# Side-chain replacements in a minibinder for a gamma-glutamylcyclotransferase family protein

The target is a gamma-glutamylcyclotransferase family protein from Rhabditida.

Target sequence: MENNIYVFVYGTLKKNEPNNHVISDTKTGCHEFISSAKTIPKYTLVVGTKFNIPFCLEIKNKGNQIVGEVYKIDSKKLEVLDELEGYPKFYTRKLIDVICEDGNILKAWIYLLPKYGDEFLKEVSEEMICYSSKGSHGREYVTRSQREERDRNYRLRENPLYYVGLGQDV

Starting binder: MTEIERIILEIFEKYNDPDQYLEAIEALMELEENDPNLTKEDAKLIRDMIAYVFFLYRDRDYEEEQ

This is the structural model for those sequences.
């Protein structure tokens, strides 16, 4: 009996979003797009930081059902996504119910930001139900090509912040 | 240099190997969560630095392929 692994993606991993290639790369495992879908549990979806990263937050008694996409993946692809998302040290993941366009309900993994401070919540965008990297929120996702190229070659102790004592933008 | 900037740099020096970037993120998240006197400006800096380290972590494989 084969295990079916589903992942629900809501941000930059969606079709036509900047990081979709991580799911679709056939060298790093198998994938199949299943459907656009909506979470049955409610989450707070925002963009935050100077890089305009989309985050799904679990805030008790708040949020909306989130629109995104469900992919069927193999265990190799799940390992790739876990590494990409820094699971479990940065993002956590939960197995949740999602409802597909045809009404079918699947259990799918969702990545969630588990820890944040109260001041972070004051700096994020307005809540949204469906993310687009170029959406009307005015906070376009900062792609890899827009980040400083030299940072790929530095270790953290060589980071400009360390040498100049200032929070230099990237 | 602020006290928070100094602590961030100490974290970066301690966890400067790409294999340690997630530990750096953990340390920064603990700083963000546990400092009772965190200003709005310092909180923003910490969260921006978390994102910065996270992108360095994610991008490390591109650099290895060169």
């Amino acid at each position: 009996m084969e295990n079916n692994i589903y992942v629900f993606v809501y941000g930059t991993l969606k079709k036509n979003e900047p990081n979709n290639h991580v799911i679709s790369d056939t060298k790093t495992g198998c994938h199949e797009f299943i459907s656009s879908a909506k979470t049955i549990p409610k989450y707070t979806l925002v963009v935050g930081t100077k890089f305009n990263i989309p985050f799904c937050l679990e805030i008790k008694n708040k949020g909306n059902q989130i629109v995104g996409e469900v992919y069927k993946i193999d265990s190799k692809k799940l390992e790739v996504l876990d590494e990409l998302e820094g699971y479990p040290k940065f993002y956590t993941r939960k197995l949740i119910d999602v409802i597909c366009e045809d009404g079918n309900i699947l259990k799918a993994w969702i990545y969630l930001l588990p820890k944040y401070g109260d001041e972070f919540l004051k700096e994020v965008s307005e809540e949204m139900i469906c993310y687009s990297s170029k959406g009307s929120h005015g906070r376009e996702y900062v792609t890899r090509s827009q980040r400083e190229e030299r940072d790929r070659n530095y270790r953290l102790r060589e980071n400009p912040l360390y040498y100049v004592g200032l929070g230099q933008d990237v | 240099m602020t006290e928070i900037e100094r602590i961030i740099l100490e974290i970066f020096e301690k966890y400067n190997d790409p294999d340690q970037y997630l530990e750096a993120i953990e340390a920064l998240m603990e700083l963000e969560e546990n400092d009772p006197n965190l200003t709005k400006e310092d909180a923003k800096l910490i969260r921006d630095m978390i994102a910065y380290v996270f992108f360095l972590y994610r991008d490390r494989d591109y650099e290895e392929e060169q």

All structures here are computed, and every verdict on binding is a prediction from a modelled interface, not a measurement.

## The binder's first and third helices

The variant replacing binder leucine 9 with methionine and aspartate 61 with tyrosine is predicted to bind better than the start. Met9 keeps the contact with target Leu161 and also reaches Pro160. Tyr61 only grazes the target, but it removes a negative charge beside target Glu83. Either could help, although binder salt bridges to target Arg147 and Glu83 disappear. This variant becomes the running best.

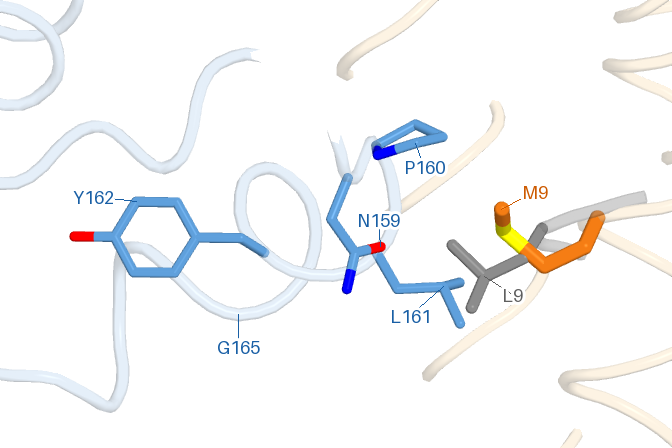
Leucine 9 to methionine near target Pro160 and Leu161, with the old side chain gray, the new one orange and target residues blue. The close-ups each come from a single predicted structure, whose polar contacts are dashed; a bond that most other predictions lack is treated as absent in the text.

Lysine 40 to proline, arginine 47 to glutamine and tyrosine 52 to phenylalanine together give a far worse predicted binder. Without its hydroxyl, binder residue 52 loses a hydrogen bond to target Asp151, and Gln47 gives up the one to target Lys115's backbone. Proline may also distort helix 3. The binder shifts, and helix 2 loses contact with target Lys89, Phe90 and Tyr116.

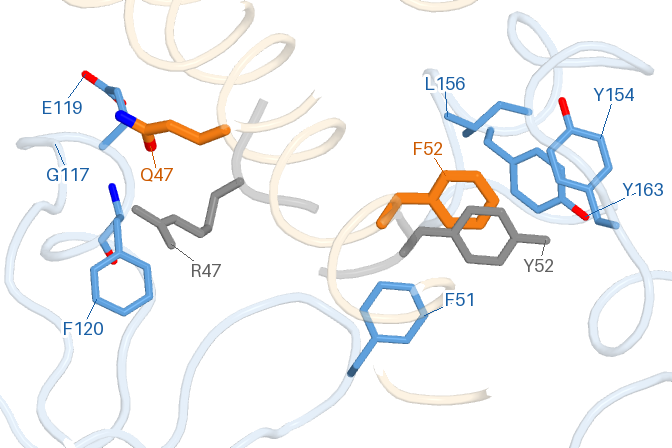
Tyrosine 52 to phenylalanine and arginine 47 to glutamine, with target Phe51, Gly117, Phe120 and Tyr163.

Predicted binding deteriorates after isoleucine 25 to valine, leucine 38 to phenylalanine and aspartate 48 to glutamate. Val25 still touches target Phe90, Glu48 keeps the hydrogen bond to target Lys50's backbone, and Phe38 loses only a marginal contact. The contacts do not explain the decline.

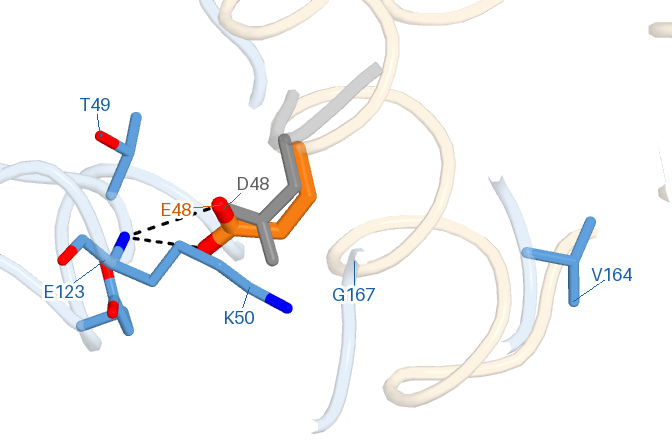
Aspartate 48 to glutamate beside target Thr49 and Lys50.

If the binder takes on phenylalanine 55 to histidine and glutamine 66 to phenylalanine, its engagement is predicted to suffer. His55 meets the same target residues, Phe51, Ile53 and Arg147, but a smaller, more polar ring may suit this largely greasy site less well. Phe66 finds target Thr143, while binder Met9 loses target Leu161.

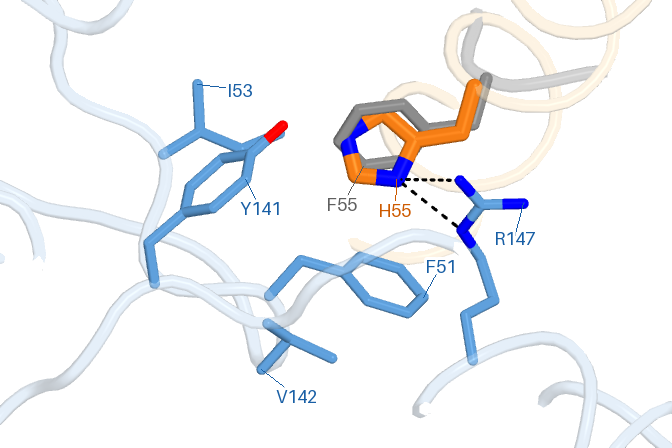
Phenylalanine 55 to histidine among target Phe51, Ile53 and Arg147.

## Helix 3 and the target's loop around Glu85

Swap in alanine 51 to phenylalanine and arginine 58 to glutamine, and the binder ends up stronger in the prediction. The small alanine touched target Thr49 and Phe51. The new ring nestles among target Thr49, Phe55, Phe90, Leu113, Tyr116 and Phe120, plausibly burying much more hydrophobic surface. Gln58 keeps the hydrogen bond to target Leu84's backbone and adds one to Glu85. The binder shifts, gaining salt bridges to target Lys115 and Glu123 while shedding some helix 2 contacts. Both replacements enter the running best, and their contributions cannot be separated.

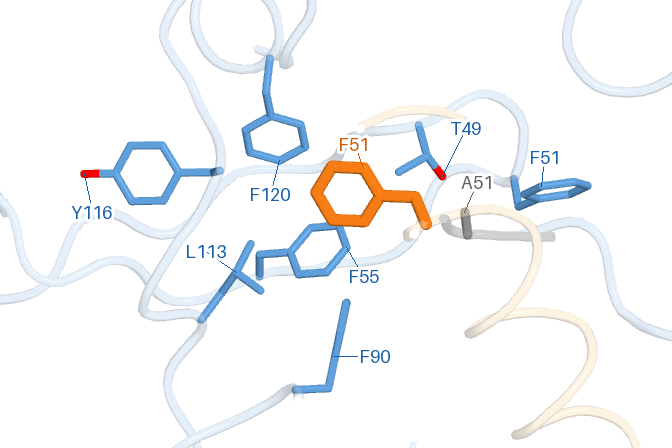
Alanine 51 to phenylalanine among target Thr49, Phe55, Phe90, Leu113, Tyr116 and Phe120.

In binding terms, the variant with glutamine 58 to methionine and tyrosine 62 to methionine is predicted to be badly impaired. Met58 still touches target Leu84, but loses the hydrogen bonds to its backbone and to Glu85. Met62 keeps target Asn19 and trades Val22 and Leu84 for Tyr141. Both polar anchoring and ring packing are gone, and either could matter.

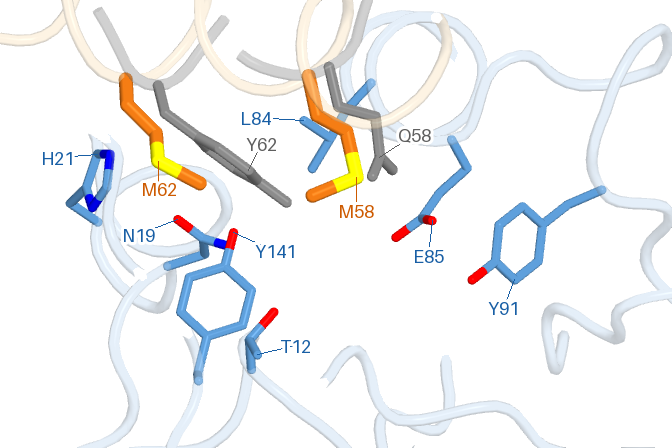
Glutamine 58 and tyrosine 62 to methionine, near target Asn19, Leu84, Glu85 and Tyr141.

Phenylalanine 12 to tryptophan with phenylalanine 54 to tyrosine makes a much poorer binder in the model. Both gain hydrogen bonds, Trp12 to target Arg157's backbone and Tyr54 to target Leu84 and Glu85. However, binder residues 12, 21 and 56 all lose target Leu156. The larger rings may disturb packing that is worth more than the new bonds.

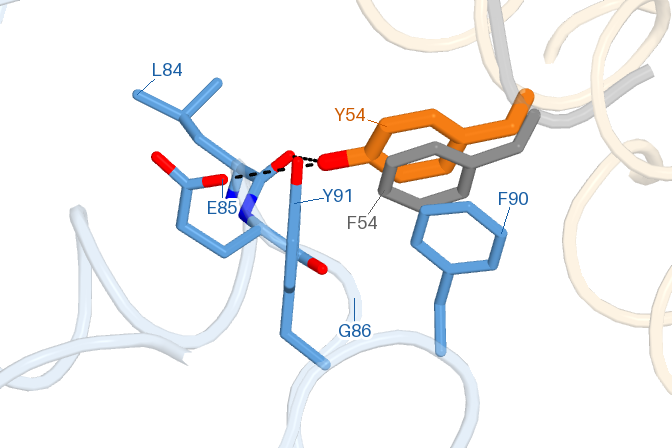
Phenylalanine 54 to tyrosine beside target Leu84, Glu85, Phe90 and Tyr91.

After isoleucine 8 to methionine and glutamine 58 to valine, modelled binding declines. Binder residue 8 moves from target Leu161 to Val164, and some packing against target Leu156 is lost. Val58, like methionine, touches target Leu84 without hydrogen bonding, which again suggests that this position needs a polar group.

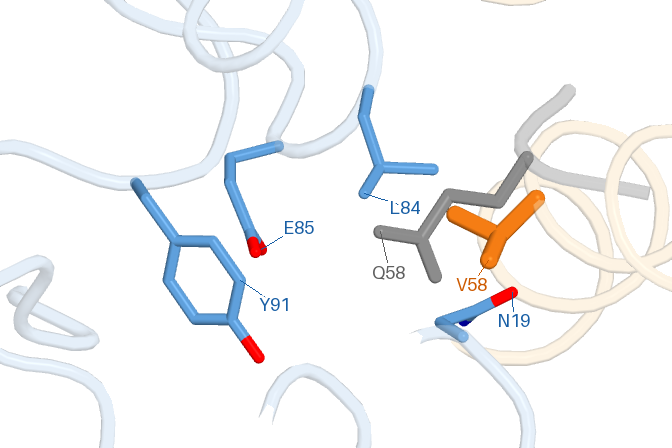
Glutamine 58 to valine near target Leu84 and Glu85.

## Binder positions 47, 54 and 62

With arginine 47 to glutamine and tyrosine 62 to isoleucine, engagement is expected to be roughly preserved, and the running best stays. Gln47 hydrogen-bonds to the backbone of target Gly117 instead of Lys115, and removes a positive charge near that lysine. Ile62 loses target Val22 but keeps Asn19 and Leu84. Neither original side chain appears indispensable.

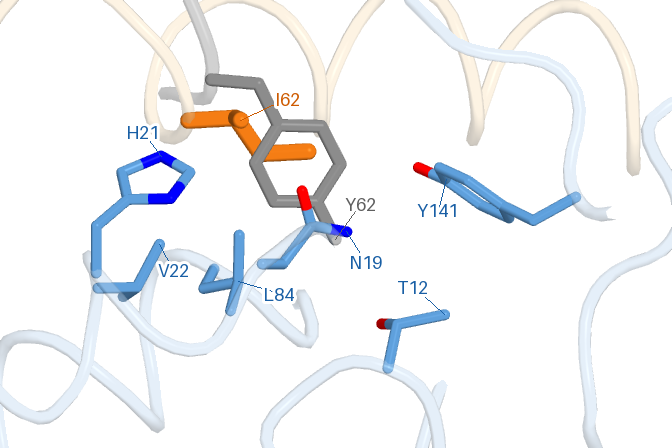
Tyrosine 62 to isoleucine near target Asn19, Val22 and Leu84.

Bring in arginine 47 to isoleucine and tyrosine 62 to phenylalanine, and the predicted result is a weaker binder. Phe62 retains the tyrosine's packing and adds a backbone hydrogen bond to target His21. Ile47 makes no lasting contact where arginine reached target Lys115 and Tyr116, so it is the likelier cause.

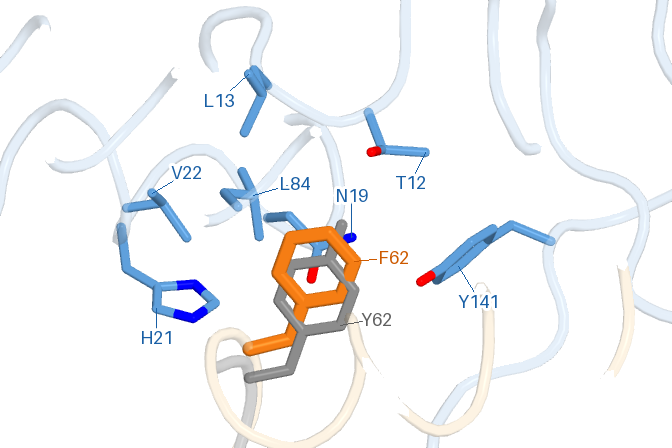
Tyrosine 62 to phenylalanine among target Asn19, His21, Val22 and Leu84.

The variant combining phenylalanine 54 to leucine, phenylalanine 55 to alanine and glutamate 65 to serine has impaired predicted binding. Leu54 keeps target Phe90 and Tyr91 but loses Glu85 and Gly86. Ala55 cannot reach target Ile53 or Arg147, and Ser65 leaves target His21. Shrinking the neighbouring rings probably leaves the interface underfilled.

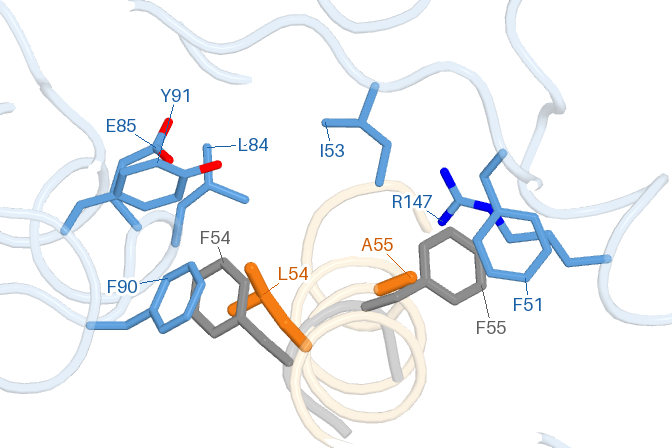
Phenylalanine 54 to leucine and phenylalanine 55 to alanine, with target Phe51, Ile53, Phe90 and Arg147.

Phenylalanine 54 to leucine plus tyrosine 62 to histidine yields a far worse predicted binder. No reliable bound arrangement emerges, so the new contacts cannot be read. The previous variant still docked with Leu54, which points tentatively to the histidine or to the combination.

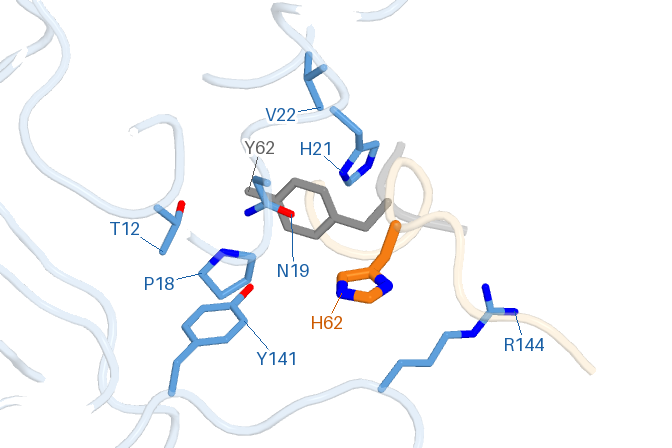
Tyrosine 62 to histidine, with target Asn19, His21 and Val22.

Following phenylalanine 54 to histidine and tyrosine 62 to isoleucine, computed binding falls sharply. His54 hydrogen-bonds to target Glu85's backbone but loses packing against Glu85 and Gly86. Ile62 retains only target Asn19, and contacts with target Leu156 drop away. Since Ile62 was tolerated earlier, a polar ring beside target Phe90 and Tyr91 is the more probable problem.

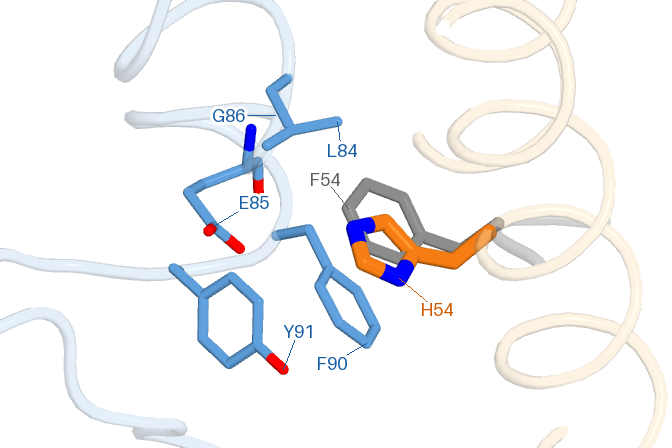
Phenylalanine 54 to histidine beside target Glu85, Phe90 and Tyr91.

If the binder takes on phenylalanine 54 to tyrosine, leucine 56 to arginine and glutamine 58 to tyrosine, its engagement will likely be severely impaired. The model finds no trustworthy placement. Larger side chains may crowd the target's Leu84–Gly86 loop, and arginine puts a charge where leucine met target Leu156, but these explanations are conjecture.

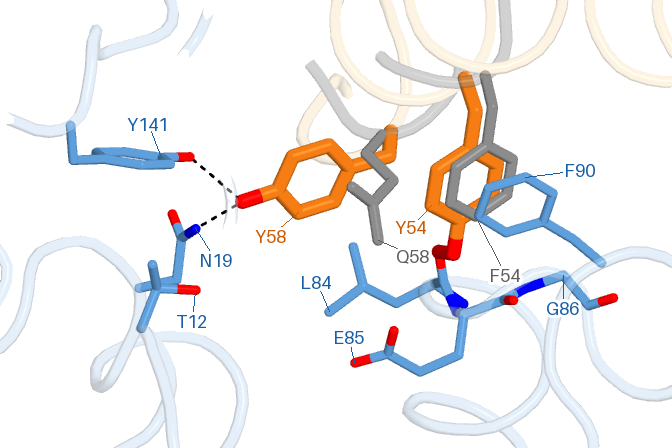
Phenylalanine 54 and glutamine 58 to tyrosine, with target Leu84, Glu85, Gly86 and Phe90.

## The target's flanks, from Lys115 to Arg147

Swap in arginine 47 to phenylalanine and leucine 56 to phenylalanine, and the binder is predicted to bind much like the running best, which is retained. Phe47 loses the hydrogen bond but lies against target Lys115, Tyr116 and Gly117. As the binder shifts, residue 56 exchanges target Leu156 for Arg147 and Asp151. Gains and losses seem to balance.

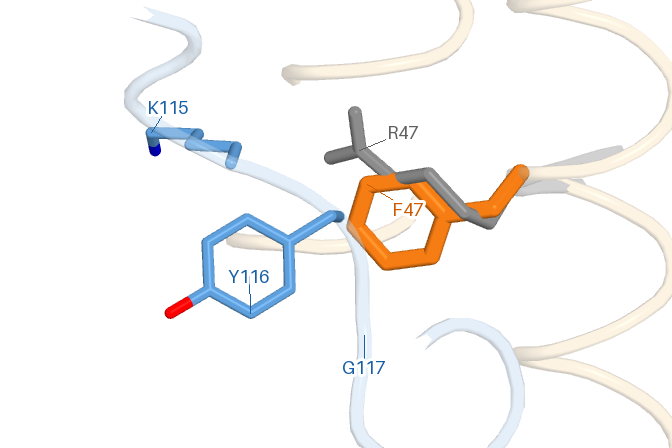
Arginine 47 to phenylalanine against target Lys115, Tyr116 and Gly117.

The variant with glutamate 26 to lysine and arginine 47 to lysine shows weaker modelled binding. Binder residue 26 loses target Lys89, as might be expected when its charge turns positive. Lys47 only brushes target Lys115, Tyr116 and Gly117. Keeping the charge at position 47 does not keep arginine's hydrogen bond or packing.

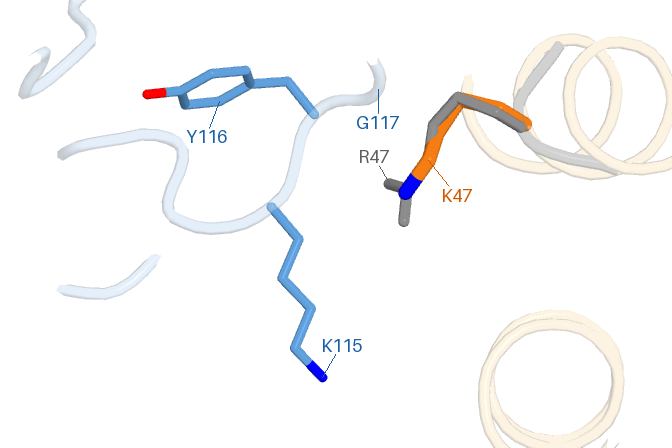
Arginine 47 to lysine near target Lys115, Tyr116 and Gly117.

Lysine 44 to alanine, aspartate 48 to glutamate and tyrosine 62 to phenylalanine bring no clear change in predicted binding, and are not carried forward. Ala44 loses the salt bridge to target Glu123, but binder residue 48 no longer sits near that like charge and now touches target Val164. These effects may cancel. Phe62 again keeps the ring's contacts, suggesting the hydroxyl is dispensable.

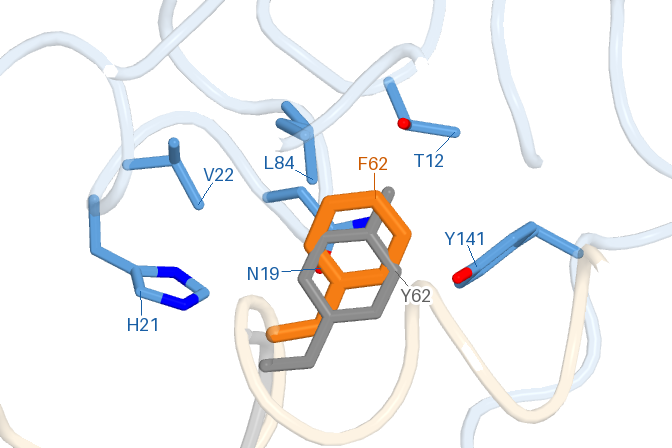
Tyrosine 62 to phenylalanine beside target Asn19, His21, Val22 and Leu84.

After phenylalanine 55 to tyrosine, aspartate 59 to glutamate and glutamate 65 to leucine, predicted binding improves. Tyr55 keeps the ring's contacts with target Phe51, Ile53 and Arg147 and adds a hydrogen bond to Val142's backbone. Glu59 preserves a salt bridge to target Arg147. Leu65 removes a negative charge near target Asp25 and settles against Val22. No single replacement can be credited, and all three join the running best.

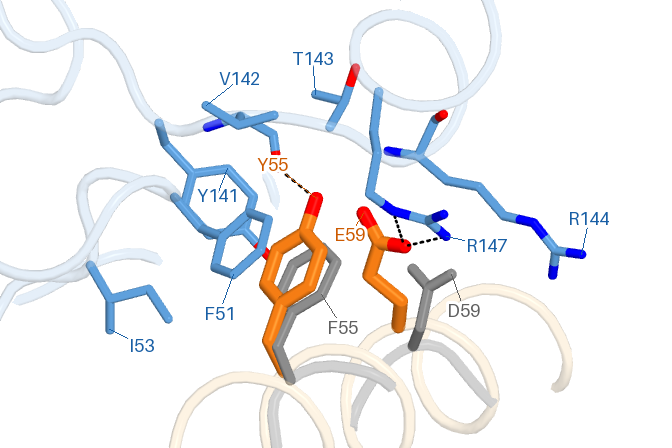
Phenylalanine 55 to tyrosine and aspartate 59 to glutamate, with target Phe51, Ile53, Val142 and Arg147.

## The interface as a whole

That variant is the best overall, with a confidently modelled interface and far better predicted binding than the start. It carries binder Met9, Phe51, Tyr55, Gln58, Glu59, Tyr61 and Leu65.

Final binder: MTEIERIIMEIFEKYNDPDQYLEAIEALMELEENDPNLTKEDAKLIRDMIFYVFYLYQERYYEELQ

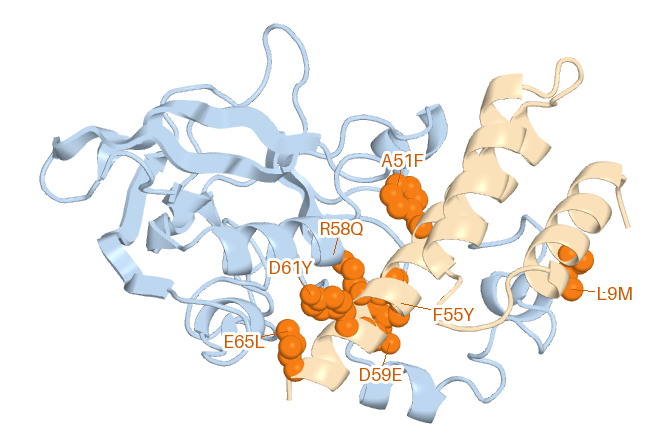
The final complex, with the target pale blue, the binder pale orange and side chains that differ from the start as orange spheres.

The predictions favor an interface carried by aromatic residues on binder helix 3, although every replacement was tested alongside others. Phenylalanine at position 51 fills the hydrophobic site around target Phe90, Leu113 and Phe120. Position 54 does best as phenylalanine against target Phe90 and Tyr91. Position 55 suits a large ring beside target Ile53, with tyrosine able to bond to the target's backbone. Position 58 favors a hydrogen-bonding side chain, such as glutamine, facing target Leu84 and Glu85.

Around this core, the models favor hydrophobic cover for target Leu156, Pro160 and Leu161, and an acid at binder position 59 for target Arg147. Position 62 accepts tyrosine, phenylalanine or isoleucine when it stays against target Leu84. Position 47 accepts arginine, glutamine or phenylalanine, all of which engage the target's Lys115–Gly117 loop.

The predictions argue against acids at binder positions 61 and 65, near target Glu83 and Asp25, and against lysine at 26, near target Lys89. They also disfavor leucine, histidine or tyrosine at 54, small residues at 55, nonpolar residues at 58, and hydrogen bonds gained at the expense of hydrophobic packing.